Design review of a minibinder against a Bacillota THUMP domain-containing protein

This site on a THUMP domain-containing protein from Bacillota posed a problem of mixed chemistry. Aromatic and aliphatic side chains lay among charged ones, so a binder had to cover greasy surface without stranding charges away from water. The starting design, a 91-residue minibinder, met it with two helices and a loop.

Target sequence: MSELQLIATSAFGIESVVARELKWLGYGDQQVENGKVTFAGDEEAICRANIWLRTADRVLVKMGEFDALTFDELFEGTKALPWDEWLPEDAEFPVNGKSVDSKLASVPDCQAIVKKAIVEKMKQRYKRQWFEESGPLYRIEVSLLKDRATLAIDTSP

Starting binder: HEEEQKRIIERFKKFSHVLLMVLRVILRRKEISEASIESAEHMFEEFNEVVKEIIREADGEVAREIMRLKEELDEEAFELLEEMEAKLRRQ

Folding the sequences together gives this model.
């Protein structure tokens, strides 16, 4: 089992309650921030967090983060991540995004660039020109804050 | 009552989705170990216990529908676990 970075999101003001629930589940290696708790866990932690956390809104797998001042940097940083290890060939993977205090301000453009980058990564693995997206849903989140992009898969259906 | 039973079915579907996603991720790793398969089996057994609790909350009609959906889930989960075993033997 590999170690993952996971994100449990919460309503403003109750992050410490989520952090305590995670500690009770055995996940004490964590960082509490406004609206979220990032914690280390394995693949089993994805299931356990979704099943047992009572105060978290969503549970995400953090794919990576990097500085992105241009769309090319967003594209290349996103493409470098291991989407092909997470997304099956038939995955449906819509991209949701937000941008705060960042040079890349257009959310629709960020979403499109991230989608394109993931498709290009998937092409390398599966040797296909296009993807039907007829299978299981994997919601992708891109968040830009002060020019730093965070990419995650939302595991909360 | 109708909204309550709808939430019970949606809880089952949510946990089913997460379980299958994680099993598929484990299977897609470059290498798989006996520990990986044991972890996958443990997750499936823990999920089965959660389903028993979900069924206890459901009325008879909804419980029957959940049991039918569980049969479909079991079939897929067993196929994934079987594929993990086959992959381990080939490594």
């Amino acid at each position: 089992m590999s170690e993952l970075q996971l994100i449990a999101t919460s309503a403003f003001g109750i992050e410490s309650v989520v952090a305590r629930e995670l500690k009770w589940l055995g996940y004490g290696d964590q960082q509490v921030e406004n609206g979220k708790v990032t914690f280390a866990g394995d693949e089993e932690a994805i299931c356990r967090a979704n099943i047992w956390l009572r105060t978290a809104d969503r549970v995400l797998v953090k794919m990576g983060e990097f500085d992105a001042l241009t769309f090319d940097e967003l594209f290349e940083g996103t493409k470098a991540l291991p989407w092909d290890e997470w997304l099956p060939e038939d995955a449906e993977f819509p991209v949701n995004g937000k941008s705060v205090d960042s040079k890349l301000a257009s959310v629709p453009d960020c979403q499109a660039i991230v989608k394109k980058a993931i498709v290009e990564k998937m092409k390398q693995r599966y040797k296909r020109q296009w993807f039907e997206e007829s299978g299981p849903l994997y919601r992708i989140e891109v968040s830009l804050l002060k020019d730093r992009a965070t990419l995650a898969i939302d595991t909360s259906p | 009552h109708e909204e309550e039973q709808k939430r019970i079915i949606e809880r089952f579907k949510k946990f089913s989705h997460v379980l299958l996603m994680v099993l598929r991720v484990i299977l897609r790793r470059k290498e798989i170990s006996e520990a990986s398969i044991e972890s996958a089996e443990h997750m499936f057994e823990e999920f089965n216990e959660v389903v028993k609790e979900i069924i206890r909350e459901a009325d008879g009609e909804v419980a029957r529908e959940i049991m039918r959906l569980k049969e479909e889930l079991d079939e897929e989960a067993f196929e994934l676990l079987e594929e993990m075993e086959a992959k381990l033997r080939r490594q």

All structures were computed, and effects on binding were predicted from those modelled interfaces rather than measured. Mutations always refer to the binder.

Binding was evaluated for H17F with R28L, which was predicted to help. On the first helix, H17 had touched target P157, whereas F17 also reached L137 and T155. L28 gave up arginine's hydrogen bond to the target W86 backbone, but lay along target E85 through P88 and bonded to R125 through its own backbone. Broader nonpolar contact at either position may explain the gain. Both mutations were carried forward.

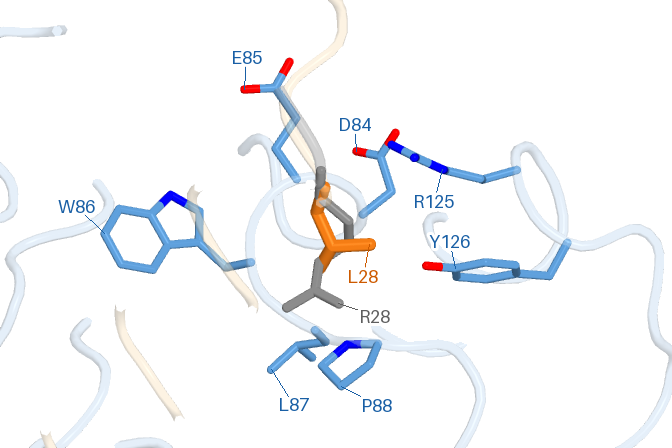
R28L beside target E85 to P88 and R125, with the old side chain gray, the new one orange and target residues blue. Each close-up shows one of several predicted models, with close polar atoms joined by dashes; some don't hold up in repeat predictions, and the text doesn't count them.

In predicted binding, L19Q, L28H, R29E and S39T were a large step backward from the best design so far. The binder's loop residue R29 had formed a salt bridge with target E43, and glutamate put like charges together instead. That repulsion probably counted for more than the new hydrogen bonds from H28 to target D84, L87 and Y126.

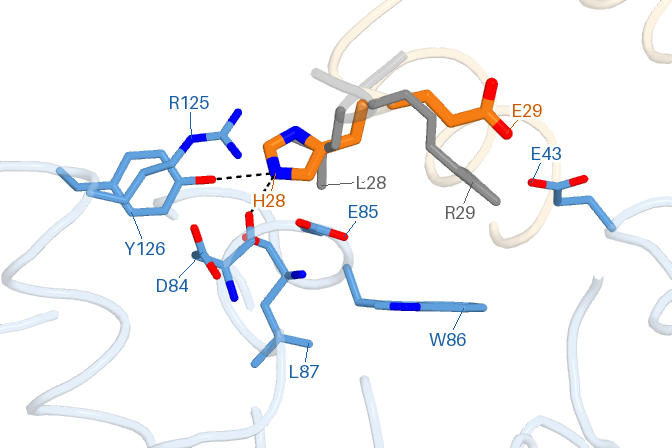
L28H and R29E near target E43, D84, L87 and Y126.

Put simply, V18I, M21V, R24M and S39A were expected to make the binder stick far less tightly. Binder V18 had rested against target I46, C47 and N50, and M21 against target Y138 and T155. The variant could not be placed reliably, leaving no new contacts to explain the loss.

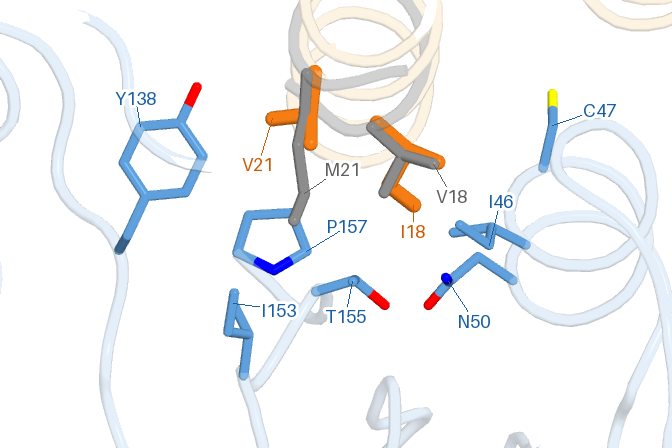
V18I and M21V near target I46, C47, N50 and Y138.

Modelling estimated that K14Q, V25Y, M43R and V50F left binding about the same, and they were not kept. Q14 hydrogen-bonded to target N50, Y25 reached target E43, and R43 paired with target E44. On the second helix, however, positions 46 and 50 lost their hold on target W52, perhaps cancelling those gains.

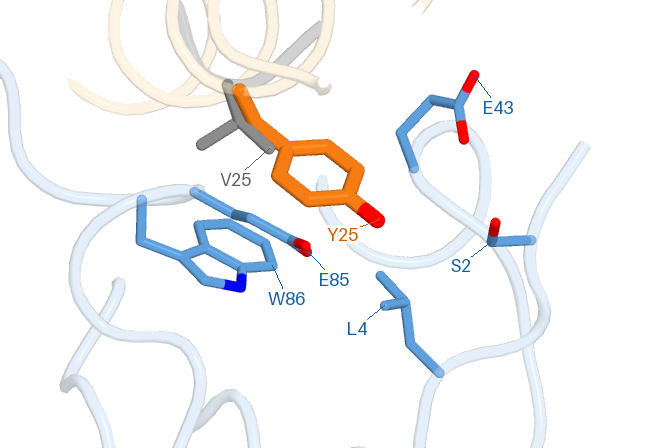
V25Y near target E43 and W86.

Binding was evaluated for M21L, H42R, M43V and D59N, which neither helped nor hurt in the prediction. L21 and V43 touched the same target residues as the methionines they replaced, and N59 made no lasting contact. R42 turned a hydrogen bond with target E44 into a salt bridge, but the set was not adopted.

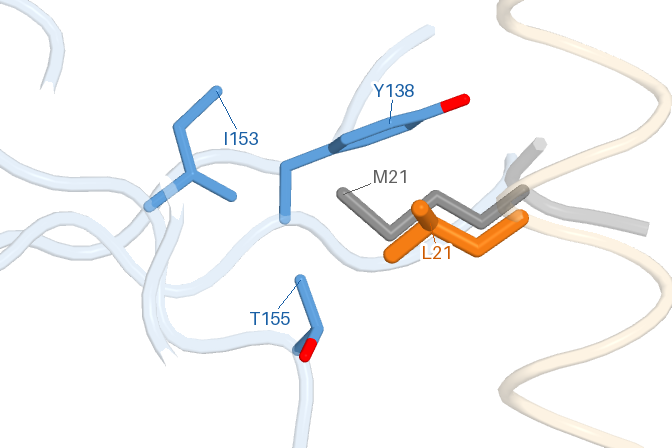
M21L near target Y138, I153 and T155.

In computed binding, V18I, S36V, E46A and V50T fell far behind the best design so far. They removed the glutamate that hydrogen-bonded to target W52 and the valine that leaned on that ring. No dependable complex emerged, so the cause remained open, although V18I had now appeared in two large losses.

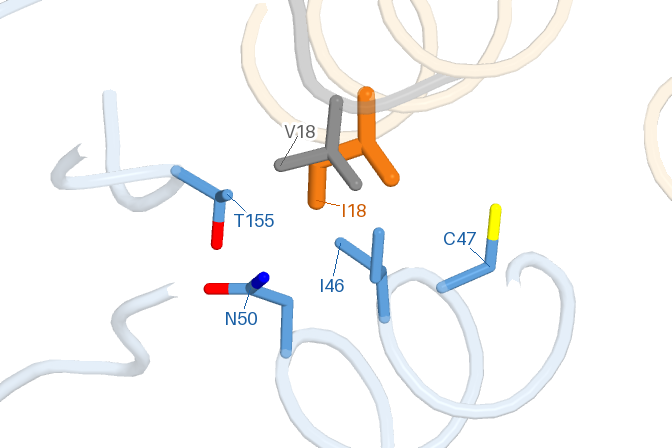
V18I near target I46, C47 and N50.

F15Y, V18E, V22Y and V25N were predicted to loosen the binder's grip greatly. The three first-helix valines had covered a patch including target I46, C47 and W86. Charge, bulk and polarity plausibly suited that surface poorly, but the modelled placement was too uncertain to show it.

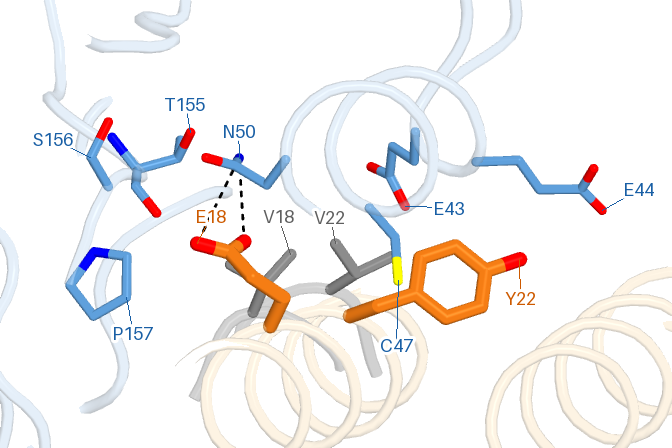
V18E and V22Y near target E43, C47 and N50.

The model estimated that M21F with H42R boosted binding. F21 kept methionine's contacts with target Y138 and T155 and extended to W86 and I153, while R42 formed a salt bridge with target E44. Since H42R had already appeared in a neutral variant, better filling of this hydrophobic pocket seemed the likelier cause, though neither mutation was tested alone. Both were kept.

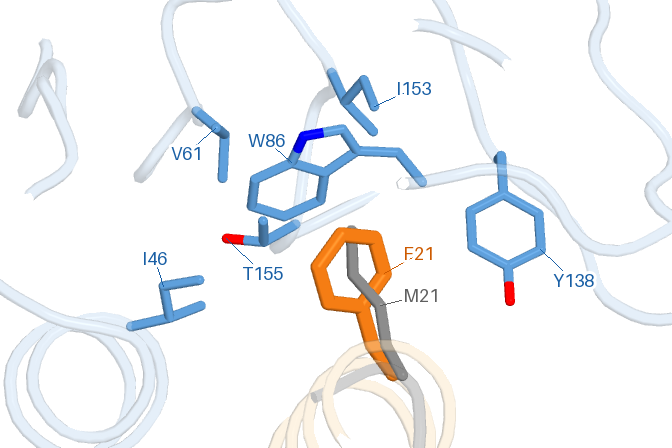
M21F among target W86, Y138, I153 and T155.

Binding was evaluated for L28I, R29E, M43R and E46D, which was predicted to hurt badly. I28 preserved leucine's contacts, but E29 lost both the salt bridge to target E43 and a hydrogen bond to the E85 backbone. The shorter D46 no longer reached target W52. These lost polar links offered the simplest explanation.

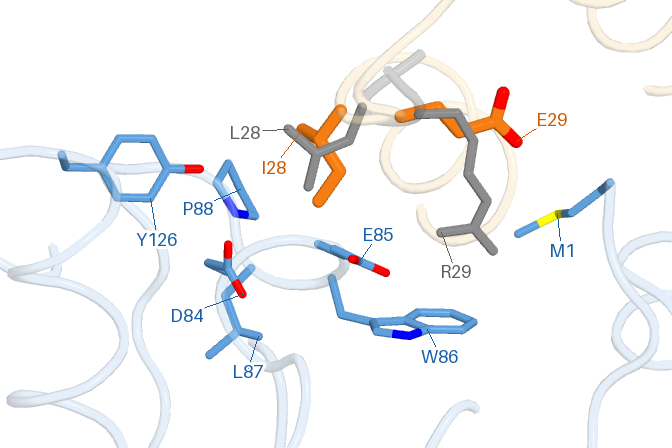
L28I and R29E near target M1 and E85 to P88.

For modelled binding, F15Y, V18I, V22L and E46L were a step backward. Y15 gained a hydrogen bond to the target I51 backbone, but I18 lost touch with target I46, and binder L46 could only rest against target W52 rather than bond to it. Larger residues at 18 and 22 may also have kept the first helix from settling closely.

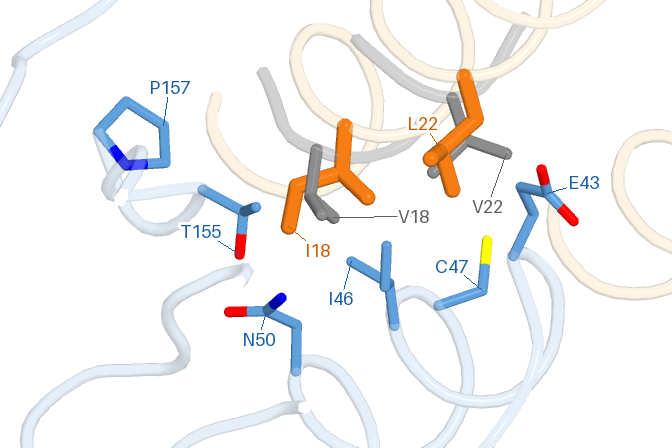
V18I and V22L near target E43, I46, C47 and N50.

Put simply, F15Y, F17N, L19I and M43F made the modelled binder stick less tightly. F17 had covered target L137 and P157, whereas the small, polar N17 only grazed target T155. F43 reached nothing new, and neighboring R42 lost its bridge to target E44. Either loss could have contributed.

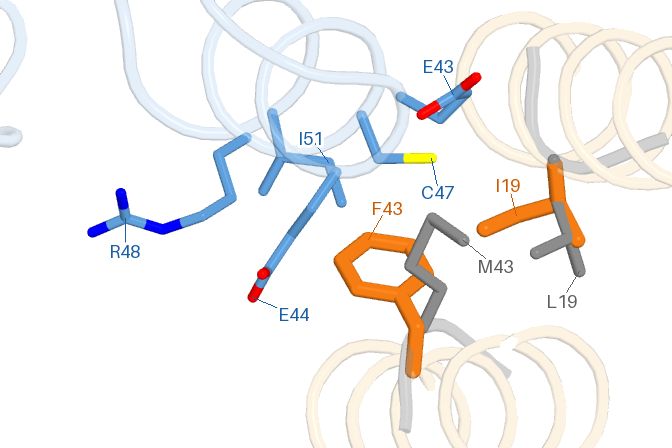
M43F and L19I near target E44, C47 and I51.

The calculation estimated that L19M, R24F, L28M and R29V sharply diminished binding. F24 took over target W86, L87 and P88, while M28 retreated to target E85. That stretch therefore stayed covered, which pointed suspicion at V29 and its inability to pair with target E43.

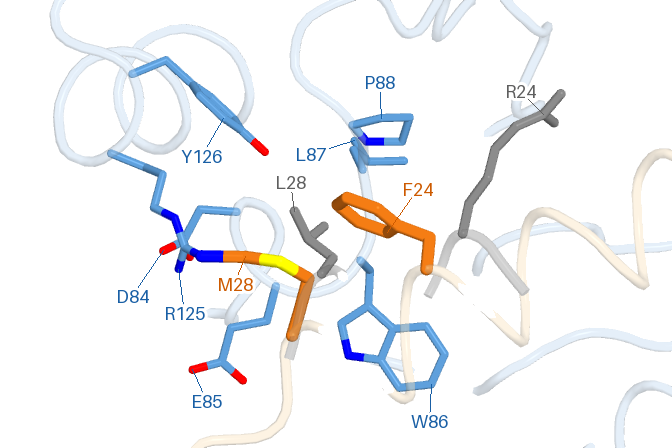
L28M and R24F along target E85 to P88.

Binding was evaluated for L19Q, R24A, R29Q and S39A, which produced a large predicted loss. Q29 retained the hydrogen bond to the target E85 backbone but not the salt bridge to E43, suggesting that arginine's charge mattered. The alanines also shed contacts with target P136 and M1, so the cause was not isolated.

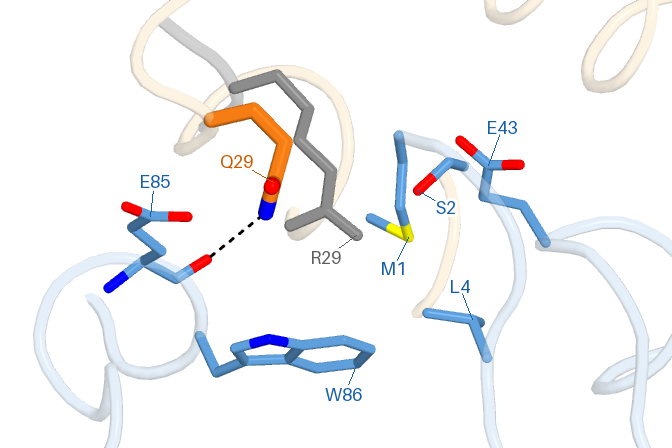
R29Q near target M1, E43 and E85.

In expected binding, K14S with V18W was a major setback. S14 let go of target N50, while W18 lost target I46 and spread toward I51 and P157. Tryptophan was probably too bulky for valine's seat, in keeping with the losses in variants carrying isoleucine there.

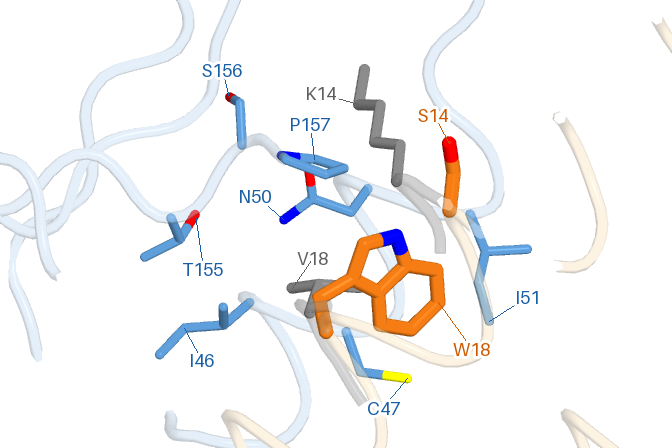
V18W and K14S near target I46, N50, I51 and P157.

F17D and R42A were predicted to make the binder hold less tightly. D17 left target L137 and only brushed P157, and A42 could not bridge to target E44. A new salt bridge from binder E46 to target R48 apparently did not make up the difference.

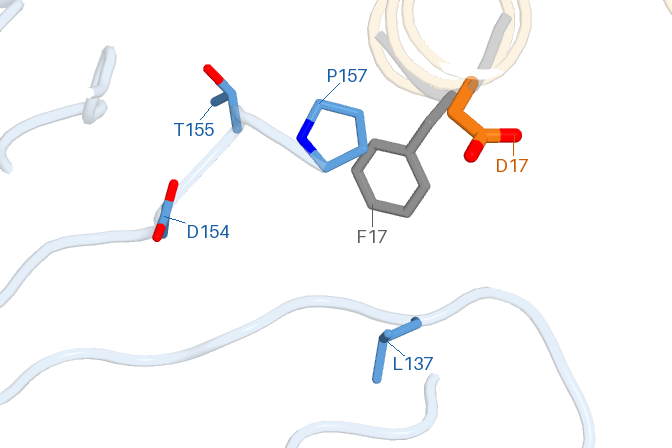
F17D near target L137, D154, T155 and P157.

Modelling estimated that K14R, F15N, V18A and V50G boosted binding. R14 shifted from target N50 to S156, N15 stayed on target I51, A18 retained only target N50, and G50 scarcely met target W52. Elsewhere, F21 reached target V61 and S39 hydrogen-bonded to target E44. Smaller side chains may have let the helices seat better, but the contacts did not clearly explain the gain. All four mutations were carried forward.

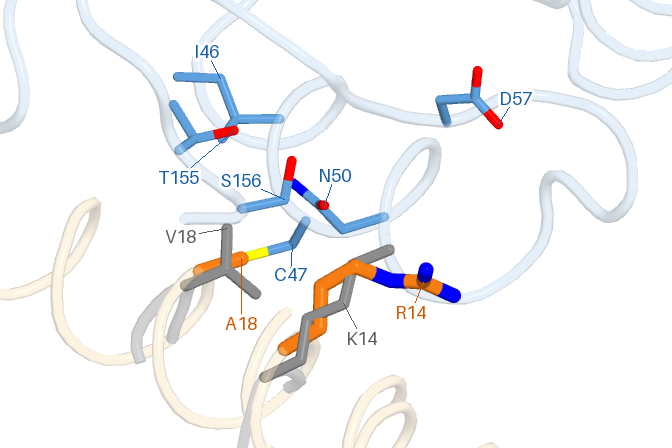
V18A and K14R near target I46, C47, N50 and S156.

Binding was evaluated for F21H with R42K, which hurt in the prediction. H21 bonded to the target W86 backbone and stayed against Y138, but abandoned I46, V61, I153 and T155. A polar ring seemed a poor substitute in this pocket, though K42 also lost the bridge to target E44 despite keeping a positive charge.

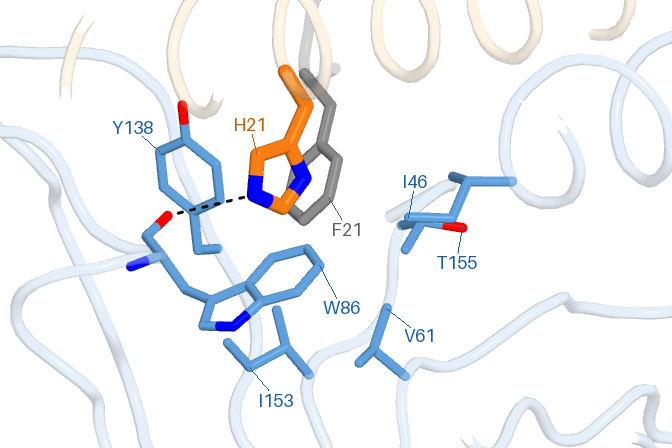
F21H among target I46, V61, W86, Y138 and I153.

In predicted binding, M43E with E46R was a long step backward. The new binder glutamate sat beside target E44, which lost its links to binder S39 and R42. R46 forfeited both the salt bridge to target R48 and the hydrogen bond to W52. Each mutation appeared to set a charge against its like.

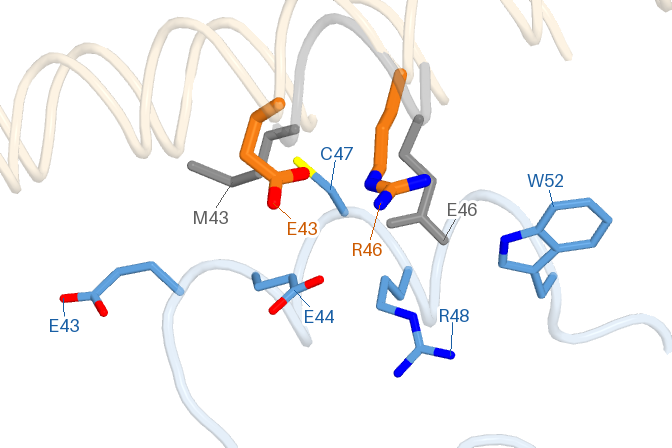
M43E and E46R near target E44, R48 and W52.

The best design overall combined K14R, F15N, H17F, V18A, M21F, R28L, H42R and V50G. It was predicted to bind far better than the start, with a confidently modelled interface.

Final binder: HEEEQKRIIERFKRNSFALLFVLRVILLRKEISEASIESAERMFEEFNEGVKEIIREADGEVAREIMRLKEELDEEAFELLEEMEAKLRRQ

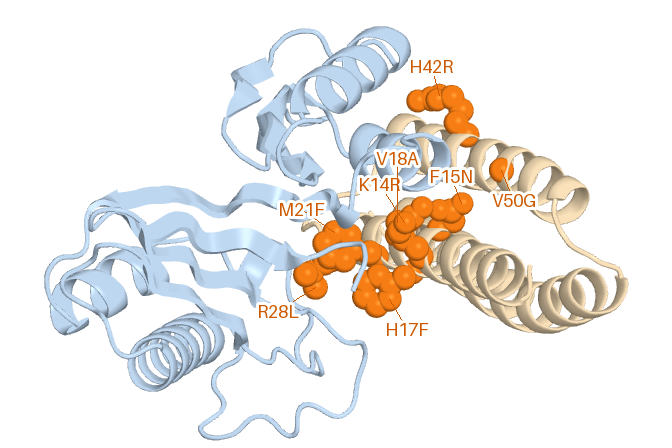
The final complex, with the target pale blue, the binder pale orange and side chains that differ from the start as orange spheres.

Because mutations always came in groups, the preferences of single positions remained inferences. On the binder's first helix, the predictions favored hydrophobic coverage: phenylalanine at 21 in the pocket around target W86, Y138 and I153, phenylalanine at 17 over target L137 and P157, and leucine at 28 along target E85 to P88. Valines at 22 and 25 completed that face. Position 18 did best small, and every variant that enlarged it fared worse, as did those that replaced either F17 or F21 with a polar residue.

Around that core, the predictions favored matched charges: arginine at binder 29 for target E43, arginine at binder 42 for target E44, and glutamate at binder 46 for target R48 and W52. They argued against an acid at binder 43, against replacing binder E46, and above all against giving up R29, whose removal always came with a large predicted loss.